# Designing a minibinder against an Aureivirga marina sorting domain

The target is a T9SS type B sorting domain-containing protein from Aureivirga marina.

Target sequence: GGGCENPVLAFGVIDFPKYFTPNNDGIHDVWKIQGLESGDYESIEIYIFDRYGKVITKLDPQTGWNGLSLRGNPLPSTDYWFTLDIVKKVGRLDDGSAVNRRFTRKGHFSLIRR

Starting binder sequence: EESFNEFLLRMEDSPQYKEFQRKMERAPGNEGFFEFFERNVSTEEFIEALKNGKLLEFFFKFFAKLEQ

Structure prediction before any mutation:
């Protein structure tokens, strides 16, 4: 059987945590998109912004976001938004050049300080 | 060569950004605003505005539309 036997493309393995608790106890101290390290991506761009649309930071996907402004100040316990823009290699042409597909997502999560 | 985050730090003092912040601070009871924004703006359009340095212009057009 053709498509029924093939696994879902890796886009379905990316996980977006719904919250994090940046209290420096070593547990859920950063917000980080899960599953990006296992993919064959040509580029990964992530932006974080507040509920009013202010862009807080461009995020390093390996380190995640610690809940601080770019000036190092703690941001409040509330909802934040993200955008994800990735380009994934999905194949190859006969001449060896890559075939890429763009995937974008926006979503939100909560910063919780206790 | 300036990173995007260095660009953001520089933009905090711009008159357009300060005007945006004043409008946001004066908006009453807007918890549904971001949900409405999400519905009416494609992710691709938003990212393009962000990359082209037109994000503040994008938001001001959007706010003007909401005030109607």
């Amino acid at each position: 059987g053709g498509g029924c036997e093939n696994p879902v493309l890796a886009f379905g393995v990316i996980d977006f945590p719904k919250y994090f608790t940046p209290n420096n106890d070593g547990i859920h101290d950063v917000w980080k998109i899960q599953g990006l390290e296992s993919g064959d991506y040509e580029s990964i761009e992530i932006y974080i912004f507040d509920r009013y649309g202010k862009v807080i930071t461009k995020l390093d996907p390996q380190t995640g976001w610690n809940g601080l402004s770019l000036r190092g100040n703690p941001l409040p316990s509330t909802d934040y938004w993200f955008t994800l823009d990735i380009v994934k290699k999905v194949g190859r042409l006969d001449d060896g050049s890559a075939v890429n597909r763009r995937f974008t997502r926006k979503g939100h999560f909560s910063l919780i300080r206790r | 060569e300036e990173s995007f985050n260095e660009f953001l730090l520089r933009m905090e003092d711009s008159p357009q950004y300060k005007e945006f912040q004043r409008k946001m601070e004066r908006a009453p009871g807007n918890e549904g605003f971001f949900e409405f924004f999400e519905r009416n703006v494609s992710t691709e359009e938003f990212i393009e505005a962000l990359k082209n340095g037109k994000l503040l212009e994008f938001f001001f057009k959007f706010f003007a539309k909401l005030e109607q």

All structures and binding effects described here come from computation, and none is measured.

## Helix 5 and the target's Y52 loop

The first mutant, F59R, is predicted to strengthen binding. In helix 5 of the binder, F59 rests against target G53. Arginine keeps that contact, extends to target K54 and donates a hydrogen bond to the backbone of target Y52, while binder V41 and T43 lose their hold on target K106. A long side chain with a polar tip plausibly suits this loop because it can reach the backbone. F59R becomes the baseline, the design against which new mutants are judged.

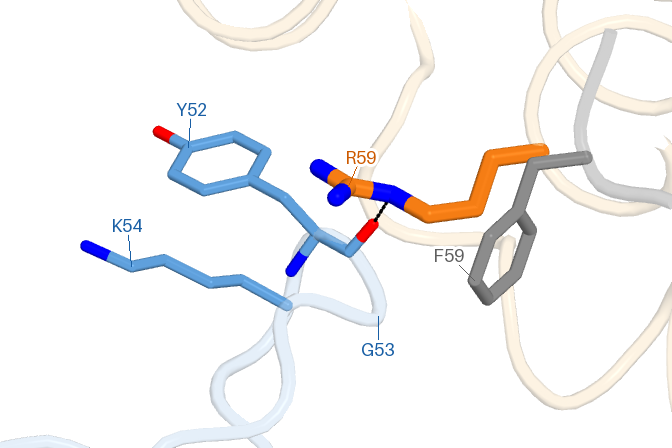
F59R beside target Y52, G53 and K54, with the old side chain in gray, the new one in orange and target residues in blue. Throughout, dashed lines are the polar contacts of just the one model drawn; the discussion ignores those that don't recur across predictions.

## The contacts of helices 1 and 3

F4I+F34K ranks worse than the baseline. In helix 1, F4 lies against target Y47, V55 and K58, and the smaller isoleucine loses V55. In helix 3, F34 leans on target W81, whereas lysine only grazes target R51. Binder F37 and V41 gain backbone hydrogen bonds to target K106, but these do not rescue the pair. Either lost aromatic ring could be responsible, and neither mutation is kept.

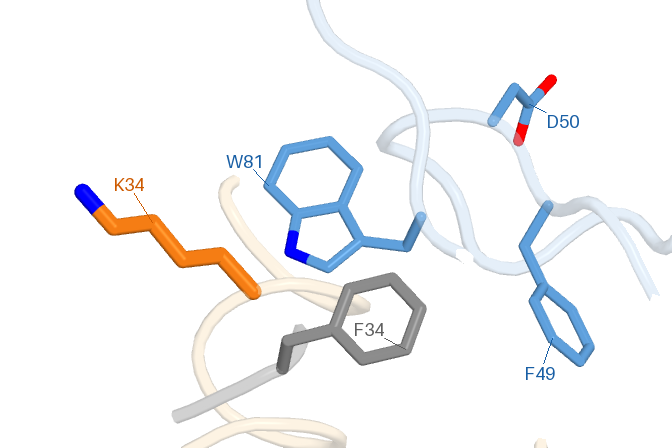
The F34K mutation, shown with target F49, D50 and W81.

F4I+N5E is computed to be strongly unfavorable. Besides removing the F4 ring, it replaces binder N5, which hydrogen-bonds to target T57 and the backbone of K58 and nestles against K58 and L70. The mutant cannot be placed reliably on the target, so there are no new contacts to interpret.

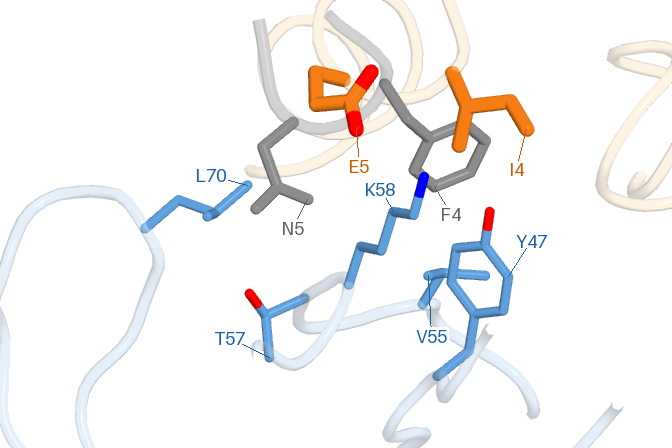
F4I and N5E with target Y47, V55, T57, K58 and L70.

E12W is expected to reduce affinity. Binder E12, farther along helix 1, forms salt bridges with target K54 and R71. The mutant's position on the target is uncertain, but a bulky, neutral tryptophan cannot supply the charge that complements these basic residues, which may explain the loss.

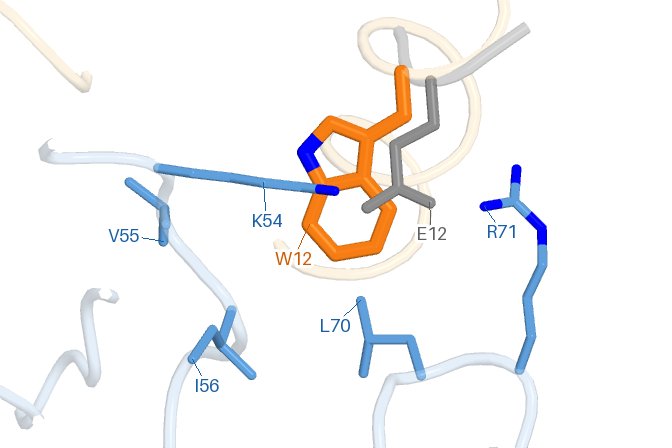
E12W among target K54, V55, I56, L70 and R71.

## Helix 4 and the acidic patch

K51E is predicted to bind more weakly. In helix 4, K51 forms salt bridges with E45 and D85 on the target's strands. Glutamate puts a negative charge beside those same acids, and binder Y17 also loses contact with target K54. Turning attraction into repulsion is the likely cost, so lysine stays.

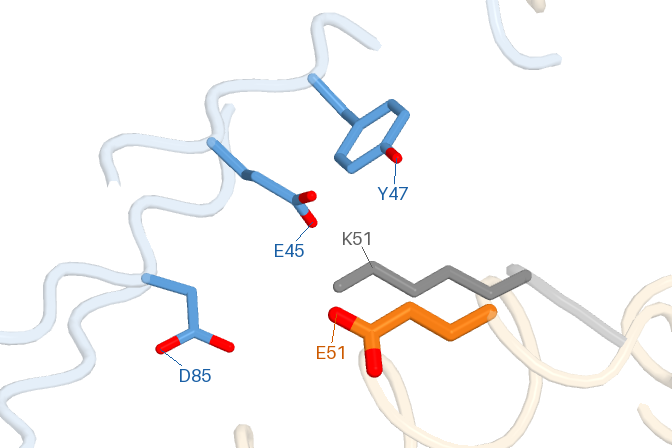
K51E near target E45, Y47 and D85.

## Helix 1 at target T57 and K58

N5E on its own ranks far worse, with no dependable bound structure. This mutation is therefore damaging even without F4I. Glutamate might seem a natural partner for target K58, but N5 hydrogen-bonds to that residue's backbone and to target T57. Asparagine's amide can both donate and accept hydrogen bonds, whereas the longer carboxylate only accepts.

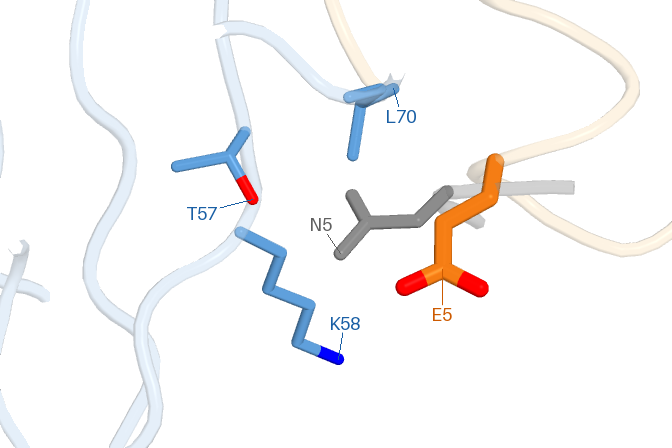
N5E with target T57, K58 and L70.

N5H is also predicted to weaken binding greatly, and its placement is again unresolved. Histidine can donate and accept hydrogen bonds, so that ability alone seems insufficient. Taken together, the two replacements suggest that the site by target T57 and K58 depends on asparagine's compact size and geometry.

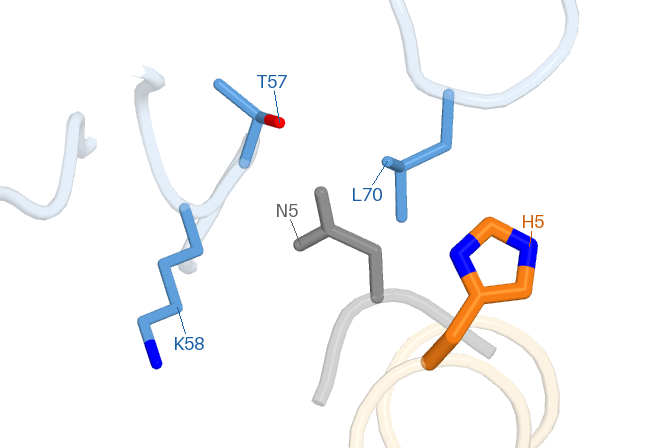
N5H with target T57, K58 and L70.

## The binder loop and the start of helix 4

N30A+T43V is computed to be favorable. In the binder loop before helix 3, alanine touches target Y52 just as N30 does. In helix 4, T43 contacts target T104, and valine keeps this contact while adding K106. Exchanging a hydroxyl for a methyl group may suit the nonpolar stem of that lysine, although the gain cannot be assigned to either mutation alone. Both join F59R in the baseline.

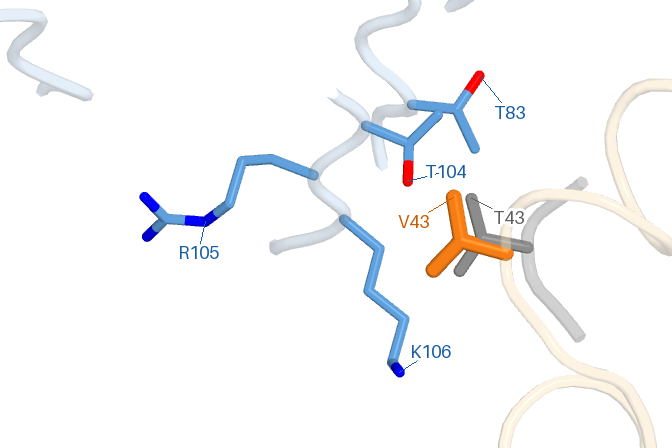
The T43V mutation beside target T83, T104, R105 and K106.

## Helices 1 to 3 around target K54 and W81

N5E+Q21D is expected to reduce affinity sharply. Q21 in helix 2 lies against target K54, and aspartate turns this contact into a salt bridge. E5, however, retains only target L70 and loses the hydrogen bonds to T57 and K58. Binder E25 and E31 also come away from target Y52 and R51, respectively. Since N5E is so costly alone, the result says little about Q21D itself.

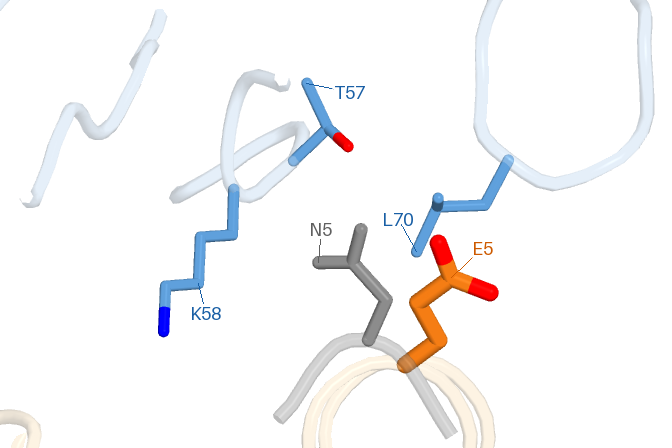
The N5E mutation, shown with target T57, K58 and L70.

F34K as a single mutation ranks worse. In this baseline, binder F34 touches target R51 and W81. Lysine keeps only W81, which binder F37 now contacts as well. A flexible, charged chain is probably a poor substitute for a flat ring on this surface, and phenylalanine is retained.

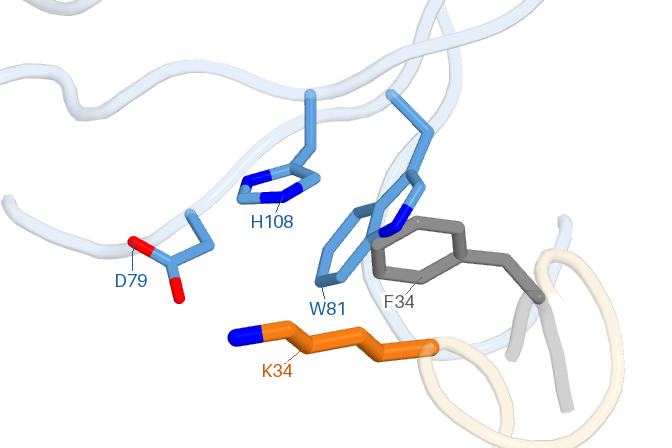
F34K with target D79, W81 and H108, with the old binder overlaid on the new pose.

Q21K is predicted to bind much more weakly. It replaces the neutral glutamine beside target K54 with another positive charge. Repulsion is a reasonable explanation, but the mutant has no trustworthy bound arrangement in which to check it.

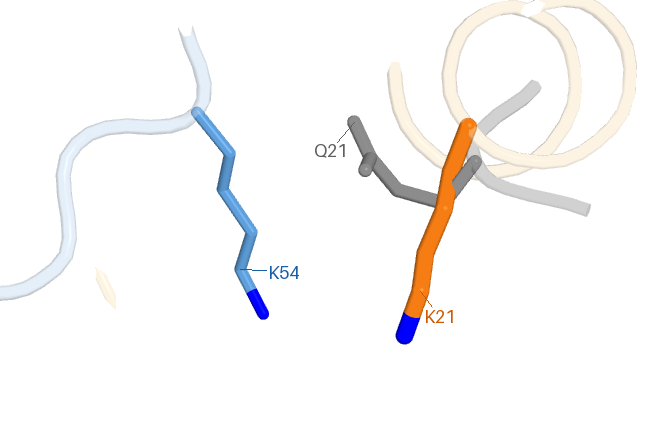
Q21K next to target K54.

G32K is expected to enhance affinity. G32 sits in the binder loop before helix 3 and makes no consistent contact with the target, and lysine merely brushes target R51. Elsewhere, binder I47 gains contact with target T104 and binder E44 loses target R102. These changes do not clearly explain the improvement. G32K is carried into the baseline alongside F59R, N30A and T43V.

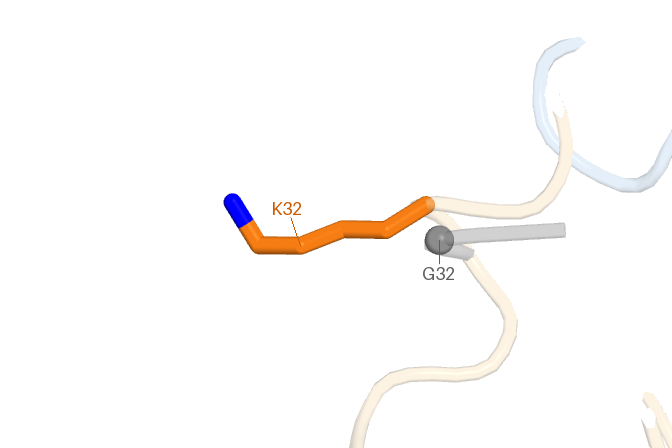
G32K, with no target residue near enough to be drawn.

F34Y is computed to be highly unfavorable. Binder F34 now sits against target F49, G53 and W81. Tyrosine keeps W81 and hydrogen-bonds to the backbone of target G107, but gives up F49 and G53, while binder I47 loses target T83 and T104. The added hydroxyl appears to shift the ring and disturb neighboring packing. A new hydrogen bond need not repay the nonpolar contacts it displaces.

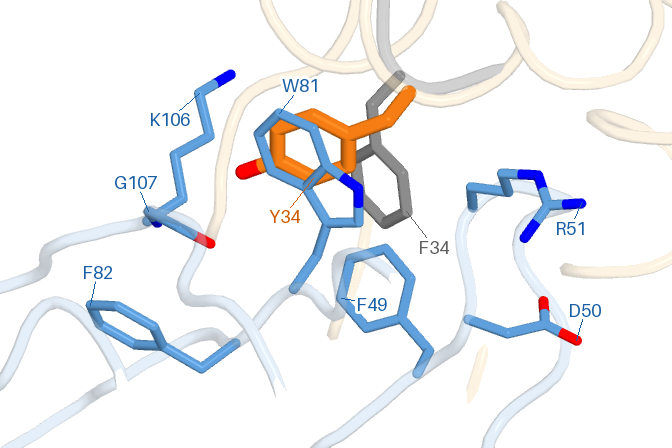
F34Y among target F49, D50, R51, W81, F82, K106 and G107.

## The helices along the target's strands

N5E, applied to the updated baseline, is again predicted to weaken binding severely. Glutamate touches target L70 but makes neither of the asparagine's hydrogen bonds, to target T57 or the K58 backbone. Binder Q21 gains a hydrogen bond to target D50 and binder E12 gains contact with target K54, yet these evidently cannot compensate.

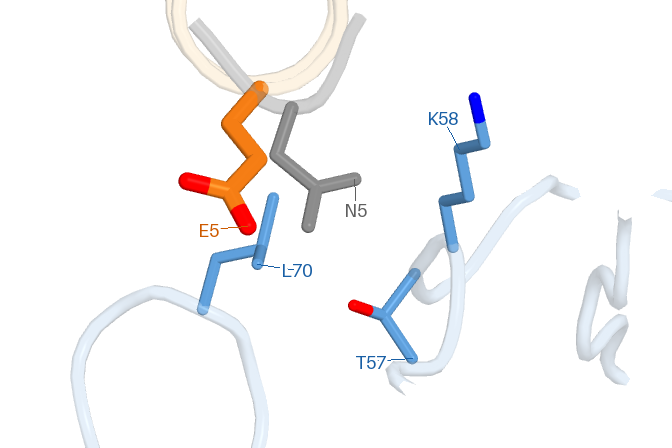
N5E alongside target T57, K58 and L70.

L50I+L55Q ranks worse. In helix 4, isoleucine contacts target Y47 and F49 just as L50 does. In helix 5, L55 only skims target F49, G53 and V55, while glutamine settles against V55. Binder E48 even gains a salt bridge with target R102, so the contacts offer no clear cause. Isoleucine's lower helix propensity or glutamine's polarity in a nonpolar setting might contribute, but the two mutations are not separated. Both leucines stay.

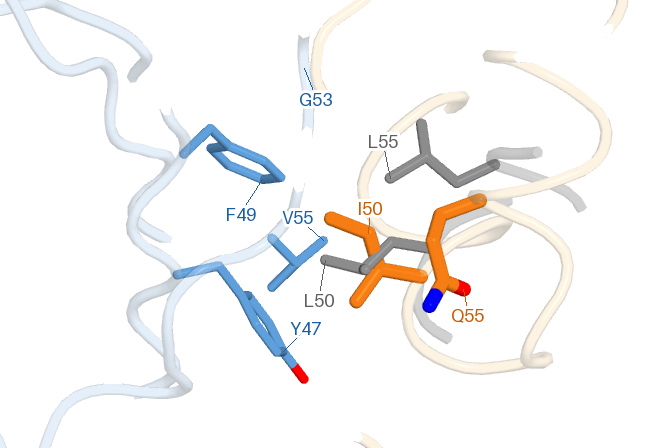
L50I and L55Q with target Y47, F49, G53 and V55.

F34K is expected to reduce affinity greatly on this baseline. Lysine holds on to target W81 but loses F49 and G53, as tyrosine does, and binder E31 loses target Y52. The penalty is larger than it is before G32K is added, perhaps because phenylalanine now fits more fully into this patch and has more to lose.

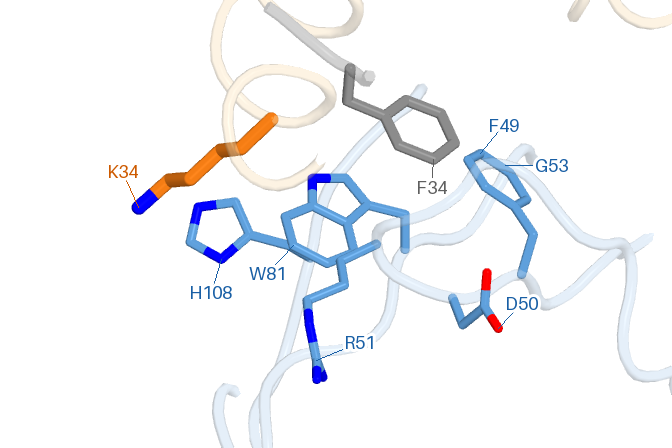
F34K among target F49, D50, R51, G53, W81 and H108.

F4I+N5E ranks far worse here too. Where binder F4 spans target Y47, V55 and K58, isoleucine reaches only Y47. E5 loses the asparagine's hydrogen bonds and stays only in faint contact with target K58 and L70. This end of helix 1 seems to lose much of its grip, though N5E alone could account for a drop of this size. The baseline is unchanged.

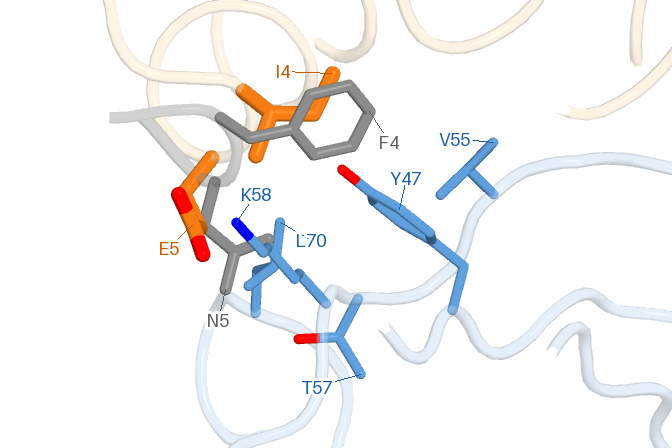
F4I and N5E beside target Y47, V55, T57, K58 and L70.

## The resulting interface

The best design combines N30A, G32K, T43V and F59R. It is predicted to bind far more tightly than the starting binder, and its interface is modelled with confidence.

Final binder sequence: EESFNEFLLRMEDSPQYKEFQRKMERAPGAEKFFEFFERNVSVEEFIEALKNGKLLEFRFKFFAKLEQ

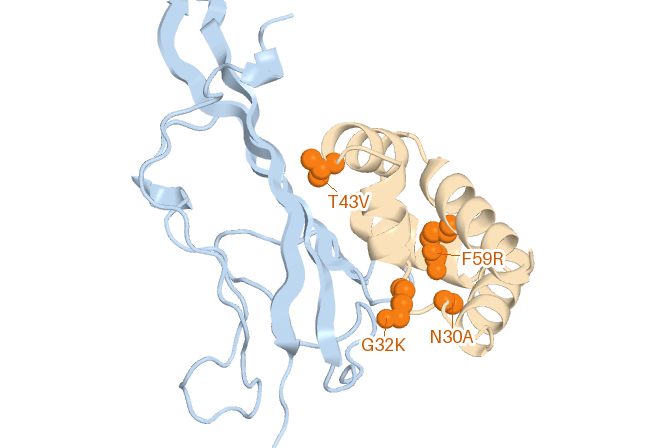
The whole final complex, with the target in pale blue, the binder in pale orange and the side chains that differ from the start as orange spheres.

The predictions most clearly favor asparagine at binder position 5, hydrogen-bonded to target T57 and the K58 backbone, and phenylalanine at position 34, against target F49, G53 and W81. Around these, binder F4, L8, F46, I47 and L50 cover the target's strands with nonpolar side chains, although their individual contributions are not isolated.

The favored charges are an acid at binder position 12, near target K54, and a lysine at position 51, near target E45 and D85. Arginine suits position 59, where it reaches the backbone of target Y52. Alanine at 30 and valine at 43 are favored as a pair, and lysine at 32 is favored for reasons that remain unclear.

The predictions argue against glutamate or histidine at binder position 5, lysine or tyrosine at 34, tryptophan at 12, and the L50I+L55Q pair. They also disfavor putting like charges together, whether lysine at binder position 21 beside target K54 or glutamate at 51 beside the target's acidic patch.